The target is a transporter from Verrucomicrobiaceae.

Target sequence: MKTRLVSLVSLVLASNAFAHHGQDFLVTLDTATPHAGQIYSTTGFDYSKHGGEEETAILQAFSIGLPAGFTLGASYQISNEGDSEWAAQSFTPTLQWNAPSYTWGQHSSLSLGIAIGWEIPTEGEDSDHSHSDSLELTDCSSLIGIPALYQACQLANEQRANHTHGDEHSHDGIHRHGESHGFVRLIAQLELGHHDQIAANLIAVFPEDDSPAYGYAIAYRHRFSDFLAAGIEATGDFDRHGEHLLYLTTTLYPNEKASITFGAAAGLTEAASDFALQTLFTWRF

Starting minibinder sequence: MSEEVKAFIKKVYDEAMVEMLDMEEYKYPRGGQGEAGFYMRRERYKIKPLMEEIEKEFEEIMAQ

Structure prediction before any mutation:
């Protein structure tokens, strides 16, 4: 049998398996995207706590498979910071492409993909920006002997230099203001037989007014039966002041169209949430 | 310390605290759980101890 024919058949088989159960890791993106014309619906619930501050988020996402390994998606998220209003909101269109997988044996594969997106805050109708609309910079040189004030002076200058000028401040006092940002995930997924999956991501976030941020996610999941899997996920920030979290996960498969992943996480660094709970429900049409 | 130097130091302090409060509340808002969440939480984690250190140094200098 020719190598191209074997690769094509293996790609089709791998794609079919993942189309029934794909994209249901908590913090790790995989290559098990919908087939062309197939739609995934994902609903997420997230609770986290850091030093007495609580956050809850609800996510709804849809994705549709396209020809040639593409998937177009969009998601909407709302968040609550304890007893406050659900004021933090964002809309995120996405595009993912998966290269043809490399297969060996009957049930093992390596797949590579890339996802891009743009997270757009939607609370901006009340948002106000910086209290400064000037590029006037303070001469910090006389403060060199006063370390924290020198740093503060330089930080204020940097913020002024980076601000987009605007005269339209909100007058309602407290407001939420977010900036759009782009992101990229490089994705690798390894299938080892019918039971074991590994996925890994390299993550880049591109803020409008700051340097790019880089992070990772990695997941392992073992499938015990047609109904049950368990695994681990880790996610983190490559910055020295960044977060690292470890998740323990359980995935249920109530039927061939649905999966539910539950996870609990512990923060491994002080910047991380102390504790997080997350649930993803995926329905495949 | 002259009154002119005290006024300059107070100006720097007041302006810096305004900018850092703006960053903490508006640039890096809580509730950003999406793809940028880890970046926002990191930046917020850096700001708080810096603000405390600046306030302490300002108070020590102004007490002279």
């Amino acid at each position: 049998m020719k190598t191209r024919l074997v690769s094509l058949v293996s790609l089709v088989l791998a794609s079919n398996a993942f189309a029934h159960h794909g994209q249901d890791f908590l913090v790790t993106l995989d290559t098990a995207t919908p087939h062309a014309g197939q739609i995934y619906s994902t609903t997420g619930f997230d609770y986290s706590k850091h030093g007495g501050e609580e956050e809850t988020a609800i996510l709804q996402a849809f994705s549709i498979g396209l020809p040639a390994g593409f998937t177009l998606g969009a998601s909407y998220q709302i968040s609550n910071e304890g007893d406050s209003e659900w004021a933090a909101q964002s809309f995120t269109p996405t595009l993912q492409w998966n290269a043809p997988s490399y297969t060996w044996g009957q049930h093992s594969s390596l797949s590579l993909g890339i996802a891009i997106g743009w997270e757009i805050p939607t609370e901006g109708e009340d948002s106000d920006h910086s209290h400064s609309d000037s590029l006037e910079l303070t001469d910090c040189s006389s403060l060199i002997g006063i370390p924290a004030l020198y740093q503060a002076c330089q930080l204020a200058n940097e913020q002024r230099a980076n601000h987009t000028h605007g005269d339209e401040h909100s007058h309602d006092g407290i407001h939420r203001h977010g900036e759009s940002h782009g992101f990229v995930r490089l994705i690798a997924q390894l299938e080892l037989g019918h039971h074991d999956q590994i996925a890994a991501n390299l993550i880049a976030v591109f803020p409008e007014d700051d340097s790019p941020a880089y992070g990772y996610a990695i997941a392992y999941r073992h499938r015990f039966s047609d109904f049950l899997a368990a695994g681990i996920e880790a996610t983190g920030d490559f910055d020295r002041h960044g977060e690292h979290l470890l998740y323990l996960t359980t995935t249920l498969y109530p039927n061939e169209k649905a999966s539910i992943t539950f996870g609990a996480a512990a923060g491994l660094t002080e910047a991380a949430s102390d504790f997080a709970l997350q649930t993803l429900f995926t329905w495949r049409f | 310390m002259s009154e002119e130097v005290k006024a300059f130091i107070k100006k720097v302090y007041d302006e810096a605290m305004v900018e850092m409060l703006d960053m903490e509340e508006y640039k890096y808002p809580r509730g950003g759980q999406g793809e940028a969440g880890f970046y926002m939480r990191r930046e917020r984690y850096k700001i708080k101890p810096l603000m405390e250190e600046i306030e302490k140094e300002f108070e020590e200098i102004m007490a002279q």

Binding was never measured, and every structure and outcome described here is a computed prediction.

## Variant 1: Ile54Ala

With Ile54Ala in the binder's second helix, the design ranked higher than the start and became the parent for the next variant. Isoleucine had rested against target Ala148 and Ala152, whereas alanine reached only Ala148. Meanwhile, binder Met20 picked up target Ala152, and binder Leu50 reached target Ala148. The smaller side chain probably let its neighbours settle closer to this target helix.

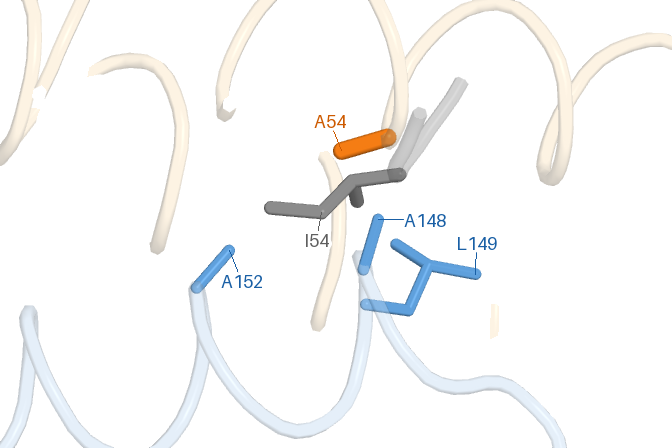
Ile54Ala beside target Ala148, Leu149 and Ala152, with the old side chain in gray, the new one in orange and target residues in blue. The close-ups each come from a single predicted structure, whose polar contacts are dashed; only those that persist from model to model count as bonds in the text.

## Variant 2: Val5Arg

Val5Arg, in the first helix, raised computed binding and was carried forward. Valine had made no lasting contact, while the longer arginine hydrogen-bonded to the backbone of target Ser142. This anchor at the edge of the site may explain the gain, which came despite the loss of a salt bridge between binder Glu19 and target Arg160.

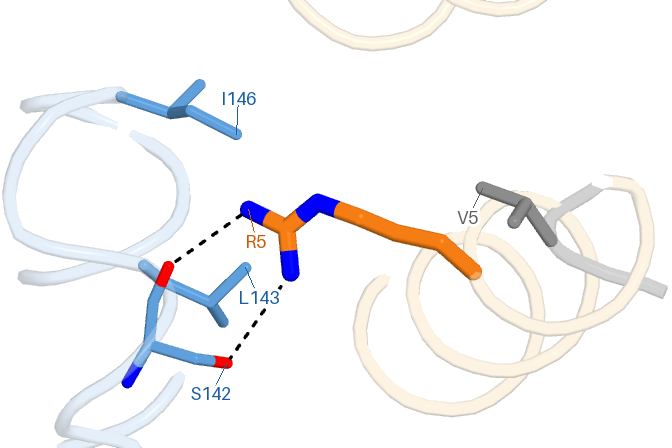
Val5Arg with target Ser142, Leu143 and Ile146.

## Variant 3: Gly34Ser

Gly34Ser, in the loop between the binder's helices, left the ranking about the same and was not kept. Glycine already hydrogen-bonded to target Glu119 through its backbone, and serine bonded to the same partner, apparently adding little.

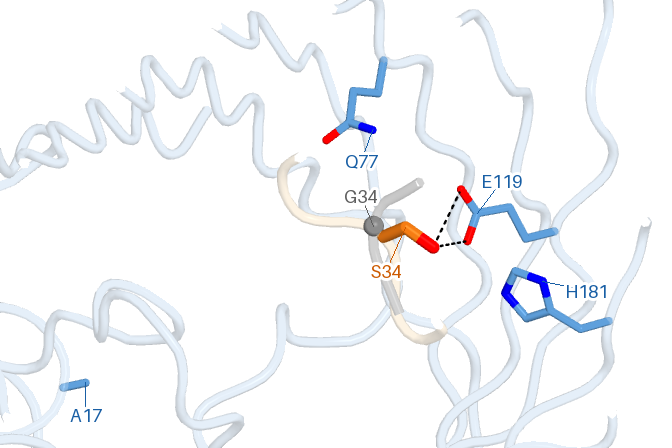
Gly34Ser near target Gln77, Glu119 and His181.

## Variant 4: Glu25His

Glu25His, late in the first helix, brought neither a predicted gain nor a loss, so the parent stood. Glutamate had only grazed target His177, and histidine found no stable partner, suggesting that this position contributed little.

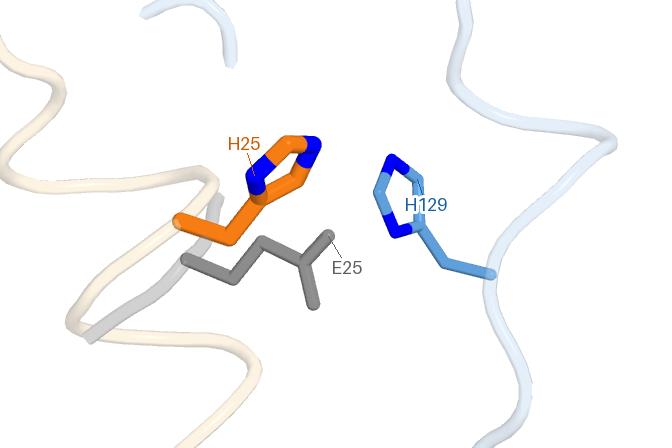
Glu25His shown with target His129.

## Variant 5: Met20Leu, Glu24Tyr and Pro49Lys

Together, Met20Leu, Glu24Tyr and Pro49Lys were superior by the score, and all three entered the parent. In the first helix, Leu20 kept methionine's contacts with target Ala152 and Leu155 and added Ala156. Binder positions 24 and 49 had lacked steady contacts; now tyrosine brushed target Glu53 and lysine brushed target Glu270. Binder Glu19 also regained its salt bridge to target Arg160.

A closer hydrophobic fit, less negative charge near an acidic surface and removal of a proline from the second helix could each have helped, but none was tested alone.

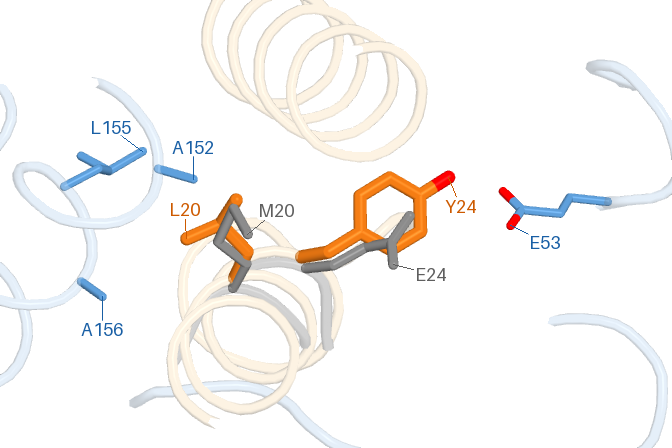
Met20Leu and Glu24Tyr with target Glu53, Ala152, Leu155 and Ala156.

## Variant 6: Glu19Gln

Computed binding held level with Glu19Gln, and the parent kept its glutamate. Glutamine lay against target Ala156 and Arg160 much as glutamate had, but the neutral amide could not form the salt bridge to Arg160. That charge pair therefore seemed dispensable.

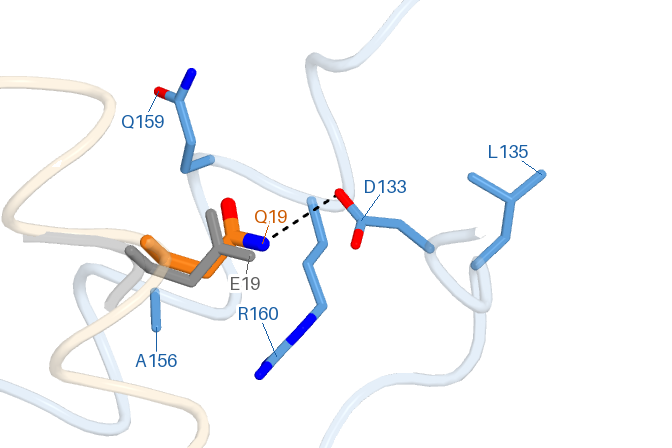
Glu19Gln facing target Ala156, Gln159 and Arg160.

## Variant 7: Gly31Phe, Lys46Ser and Leu50His

The variant combining Gly31Phe, Lys46Ser and Leu50His ranked lower than the parent and was dropped. In the binder's loop, phenylalanine met target Ala88 and His177 but gave up glycine's backbone hydrogen bond to target Glu81. In the second helix, serine lost lysine's salt bridge to target Asp239 and its contact with His241. Histidine touched target Leu155 instead of leucine's partners Ala148, Gln151 and Ala152. Each substitution surrendered something, so the blame could not be assigned to any one.

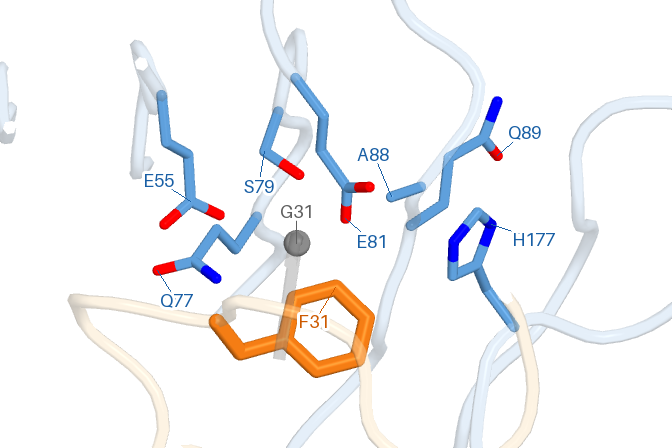
Gly31Phe among target Glu55, Glu81, Ala88 and His177.

## Variant 8: Gly34Asn

Gly34Asn ranked alongside the parent and was not adopted. In this parent, glycine only skimmed target Gln77 and Glu119, whereas asparagine hydrogen-bonded to target Gln77 and Ser90 and leaned on Glu119. Nearby, binder Arg30 gained a salt bridge to target Glu55 and lost its bond to the backbone of target Glu81. The contacts did not clearly explain why the added bonds brought no benefit.

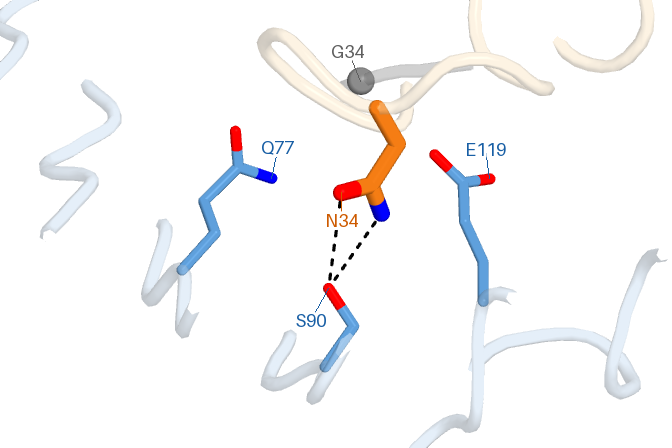
Gly34Asn with target Gln77, Ser90 and Glu119.

## Variant 9: Phe8Leu, Glu57Gln and Ile61Leu

Phe8Leu, Glu57Gln and Ile61Leu together gave a predicted loss, leaving the parent in place. Binder Phe8 had sat against target Leu143, while the smaller leucine scarcely reached target Ser142. Binder Glu57 had hydrogen-bonded to the backbone of target Ala148 and Leu149, but glutamine kept only the Ala148 bond. A carboxylate suits the exposed backbone amides at the start of a helix, which may be why glutamate fitted there. Binder position 61 still touched target Ile146, making the other two substitutions likelier causes, though neither was isolated.

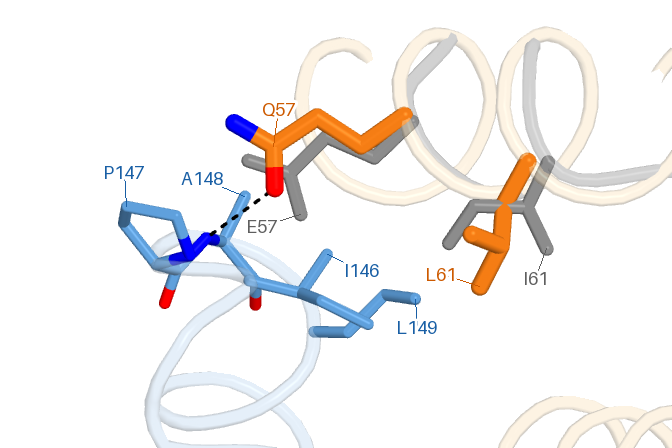
Glu57Gln and Ile61Leu beside target Ile146, Pro147, Ala148 and Leu149.

## Variant 10: Asp22Asn, Arg42Gln and Leu50Ile

With Asp22Asn, Arg42Gln and Leu50Ile, computed binding went down, and the set was discarded. Arg42, in the binder's second helix, had formed salt bridges to target Asp237 and Asp239; glutamine hydrogen-bonded to Asp239 but offered no countercharge. Binder Ile50 lost leucine's contact with target Ala148. Binder Asn22 gained a hydrogen bond to target His131, where aspartate had merely grazed target Gln159. Leaving the acidic patch without its arginine is a plausible cause, but the substitutions were not separated.

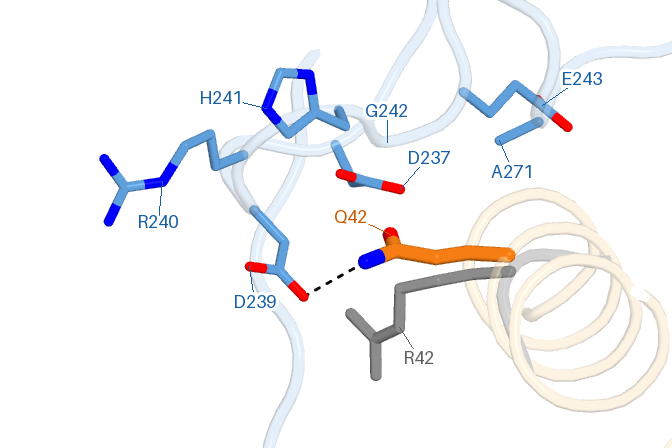
Arg42Gln with target Asp237, Asp239, His241 and Gly242.

## Variant 11: Glu35Trp

The loop substitution Glu35Trp was about equal to the parent by the score and was not retained. Tryptophan gave up the salt bridge to target Arg185, but gained a hydrogen bond to target Ser75 and contacts with Thr92 and Thr94. It preserved both the contact with target Phe183 and the backbone hydrogen bond to Glu119. The broader surface may have offset the lost charge pair.

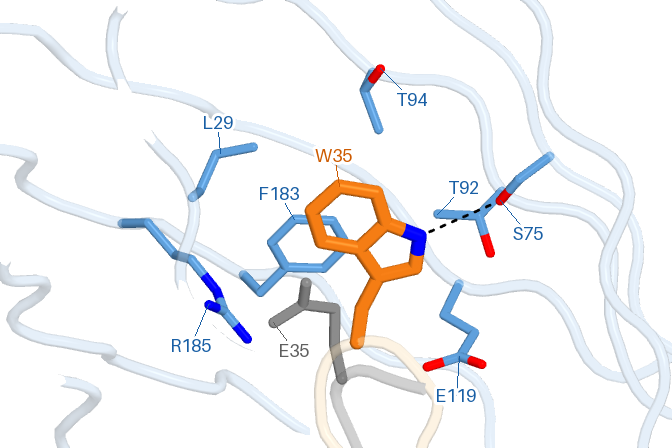
Glu35Trp among target Ser75, Thr92, Thr94, Glu119, Phe183 and Arg185.

## Variant 12: Gly32Asn, Phe38Trp and Lys49Arg

Gly32Asn, Phe38Trp and Lys49Arg left computed binding essentially unchanged, and the parent stayed. Binder Trp38 occupied the same site as phenylalanine, lined by target residues including Ile203, Val205, Ala213 and Tyr214, so there appeared to be room for either aromatic. Binder Asn32 made only glancing contacts where glycine had no steady ones, and position 49 traded a faint touch on target Glu270 for one on His241.

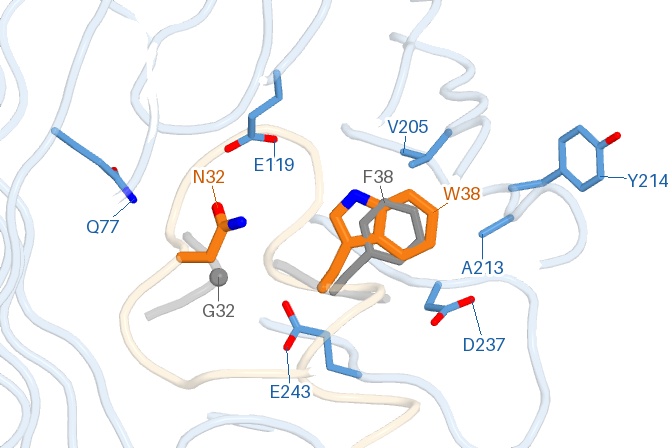
Phe38Trp and Gly32Asn with target Gln77, Glu119, Val205, Ala213 and Tyr214.

## Variant 13: Ala36Ile

Ala36Ile, at the start of the second helix, made no real difference to the ranking and was left out. Isoleucine retained alanine's backbone hydrogen bond to target Glu119 and its contact with His181, and extended to target Val205 and Pro207. Shifts elsewhere, including binder Tyr26 leaving target His175, may have cancelled any benefit.

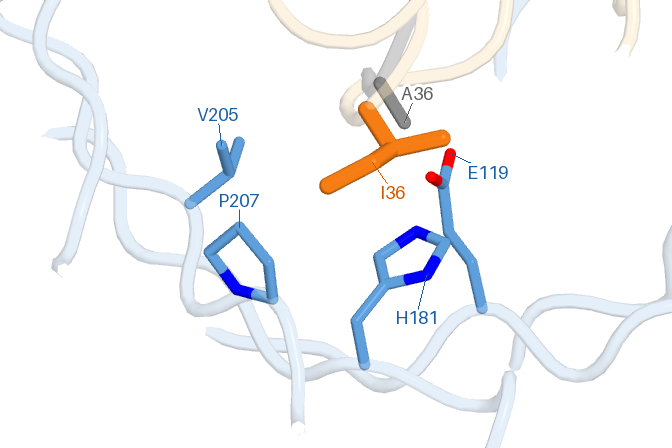
Ala36Ile near target Glu119, His181, Val205 and Pro207.

## Variant 14: Tyr28Lys, Glu35Ile and Leu50Phe

Combining Tyr28Lys, Glu35Ile and Leu50Phe produced a large predicted loss, and none was kept. Binder Tyr28 had hydrogen-bonded to target Asp210, whereas lysine lay against target Glu81 and Ala88. Binder Ile35 still touched target Phe183 but lost the salt bridge to Arg185 and the backbone bond to Glu119. Since tryptophan had shed that salt bridge without penalty, its loss alone seemed an unlikely explanation.

Binder Phe50 exchanged target Ala148 for Leu155, while binder Leu20 lost target Ala152 and Ala156. The bulky ring may have pushed the helices apart, although its effect could not be separated from the loop substitutions.

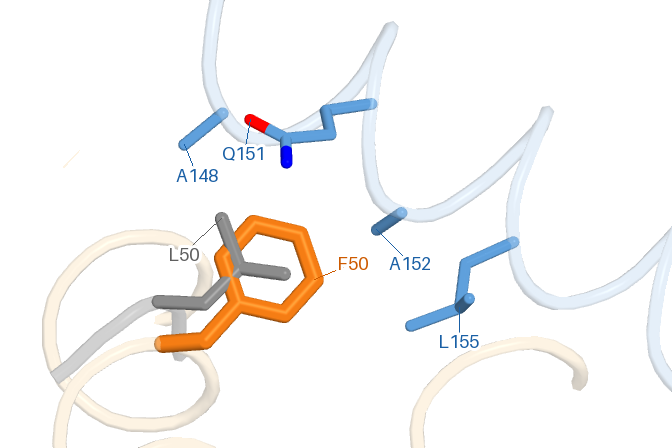
Leu50Phe facing target Ala148, Gln151, Ala152 and Leu155.

## The final design

Variant 5 was the best overall, carrying Val5Arg, Met20Leu, Glu24Tyr, Pro49Lys and Ile54Ala. It ranked far higher than the start, and its interface was predicted with confidence.

Final sequence: MSEERKAFIKKVYDEAMVELLDMYEYKYPRGGQGEAGFYMRRERYKIKKLMEEAEKEFEEIMAQ

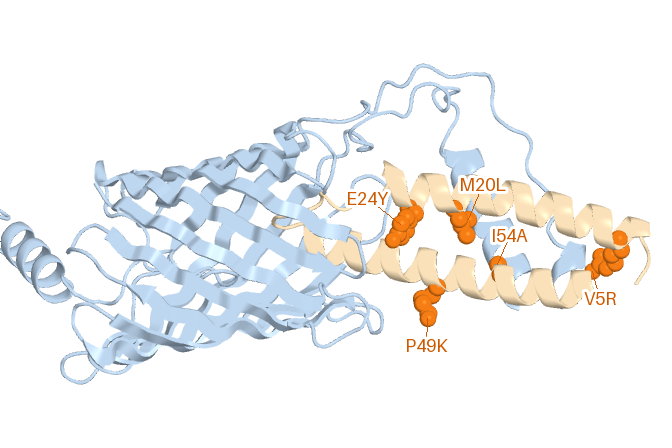
The whole final complex, with the target in pale blue, the binder in pale orange and side chains that differ from the start as orange spheres.

## What the target wants from a binder

The predictions favor a close hydrophobic fit along the target helix from Ala148 to Ala156, supplied by binder Ala16, Leu20, Leu50 and a small residue at position 54. Near the start of that helix, they favor binder Arg5 reaching the target backbone, alongside Phe8 and the helix-capping Glu57. Only Ala54 and Arg5 gave predicted gains as single substitutions.

On the target's strands and adjoining loops, the models favor an aromatic at binder position 38, with basic residues at 41, 42 and 46 facing target Glu243, Asp237 and Asp239. Binder Tyr28 and Tyr39 hydrogen-bond to target Asp210, and the binder backbone at 35 and 36 engages target Glu119. Larger side chains at binder positions 34 to 36 brought no predicted advantage.

The changes to avoid appear to be removing the positive charges at binder positions 42 and 46, replacing Leu50, shrinking Phe8, neutralizing Glu57 and disrupting the loop's hydrogen bonds at 28, 31 and 35. Each of these cautions comes from combined substitutions, so the individual costs remain uncertain.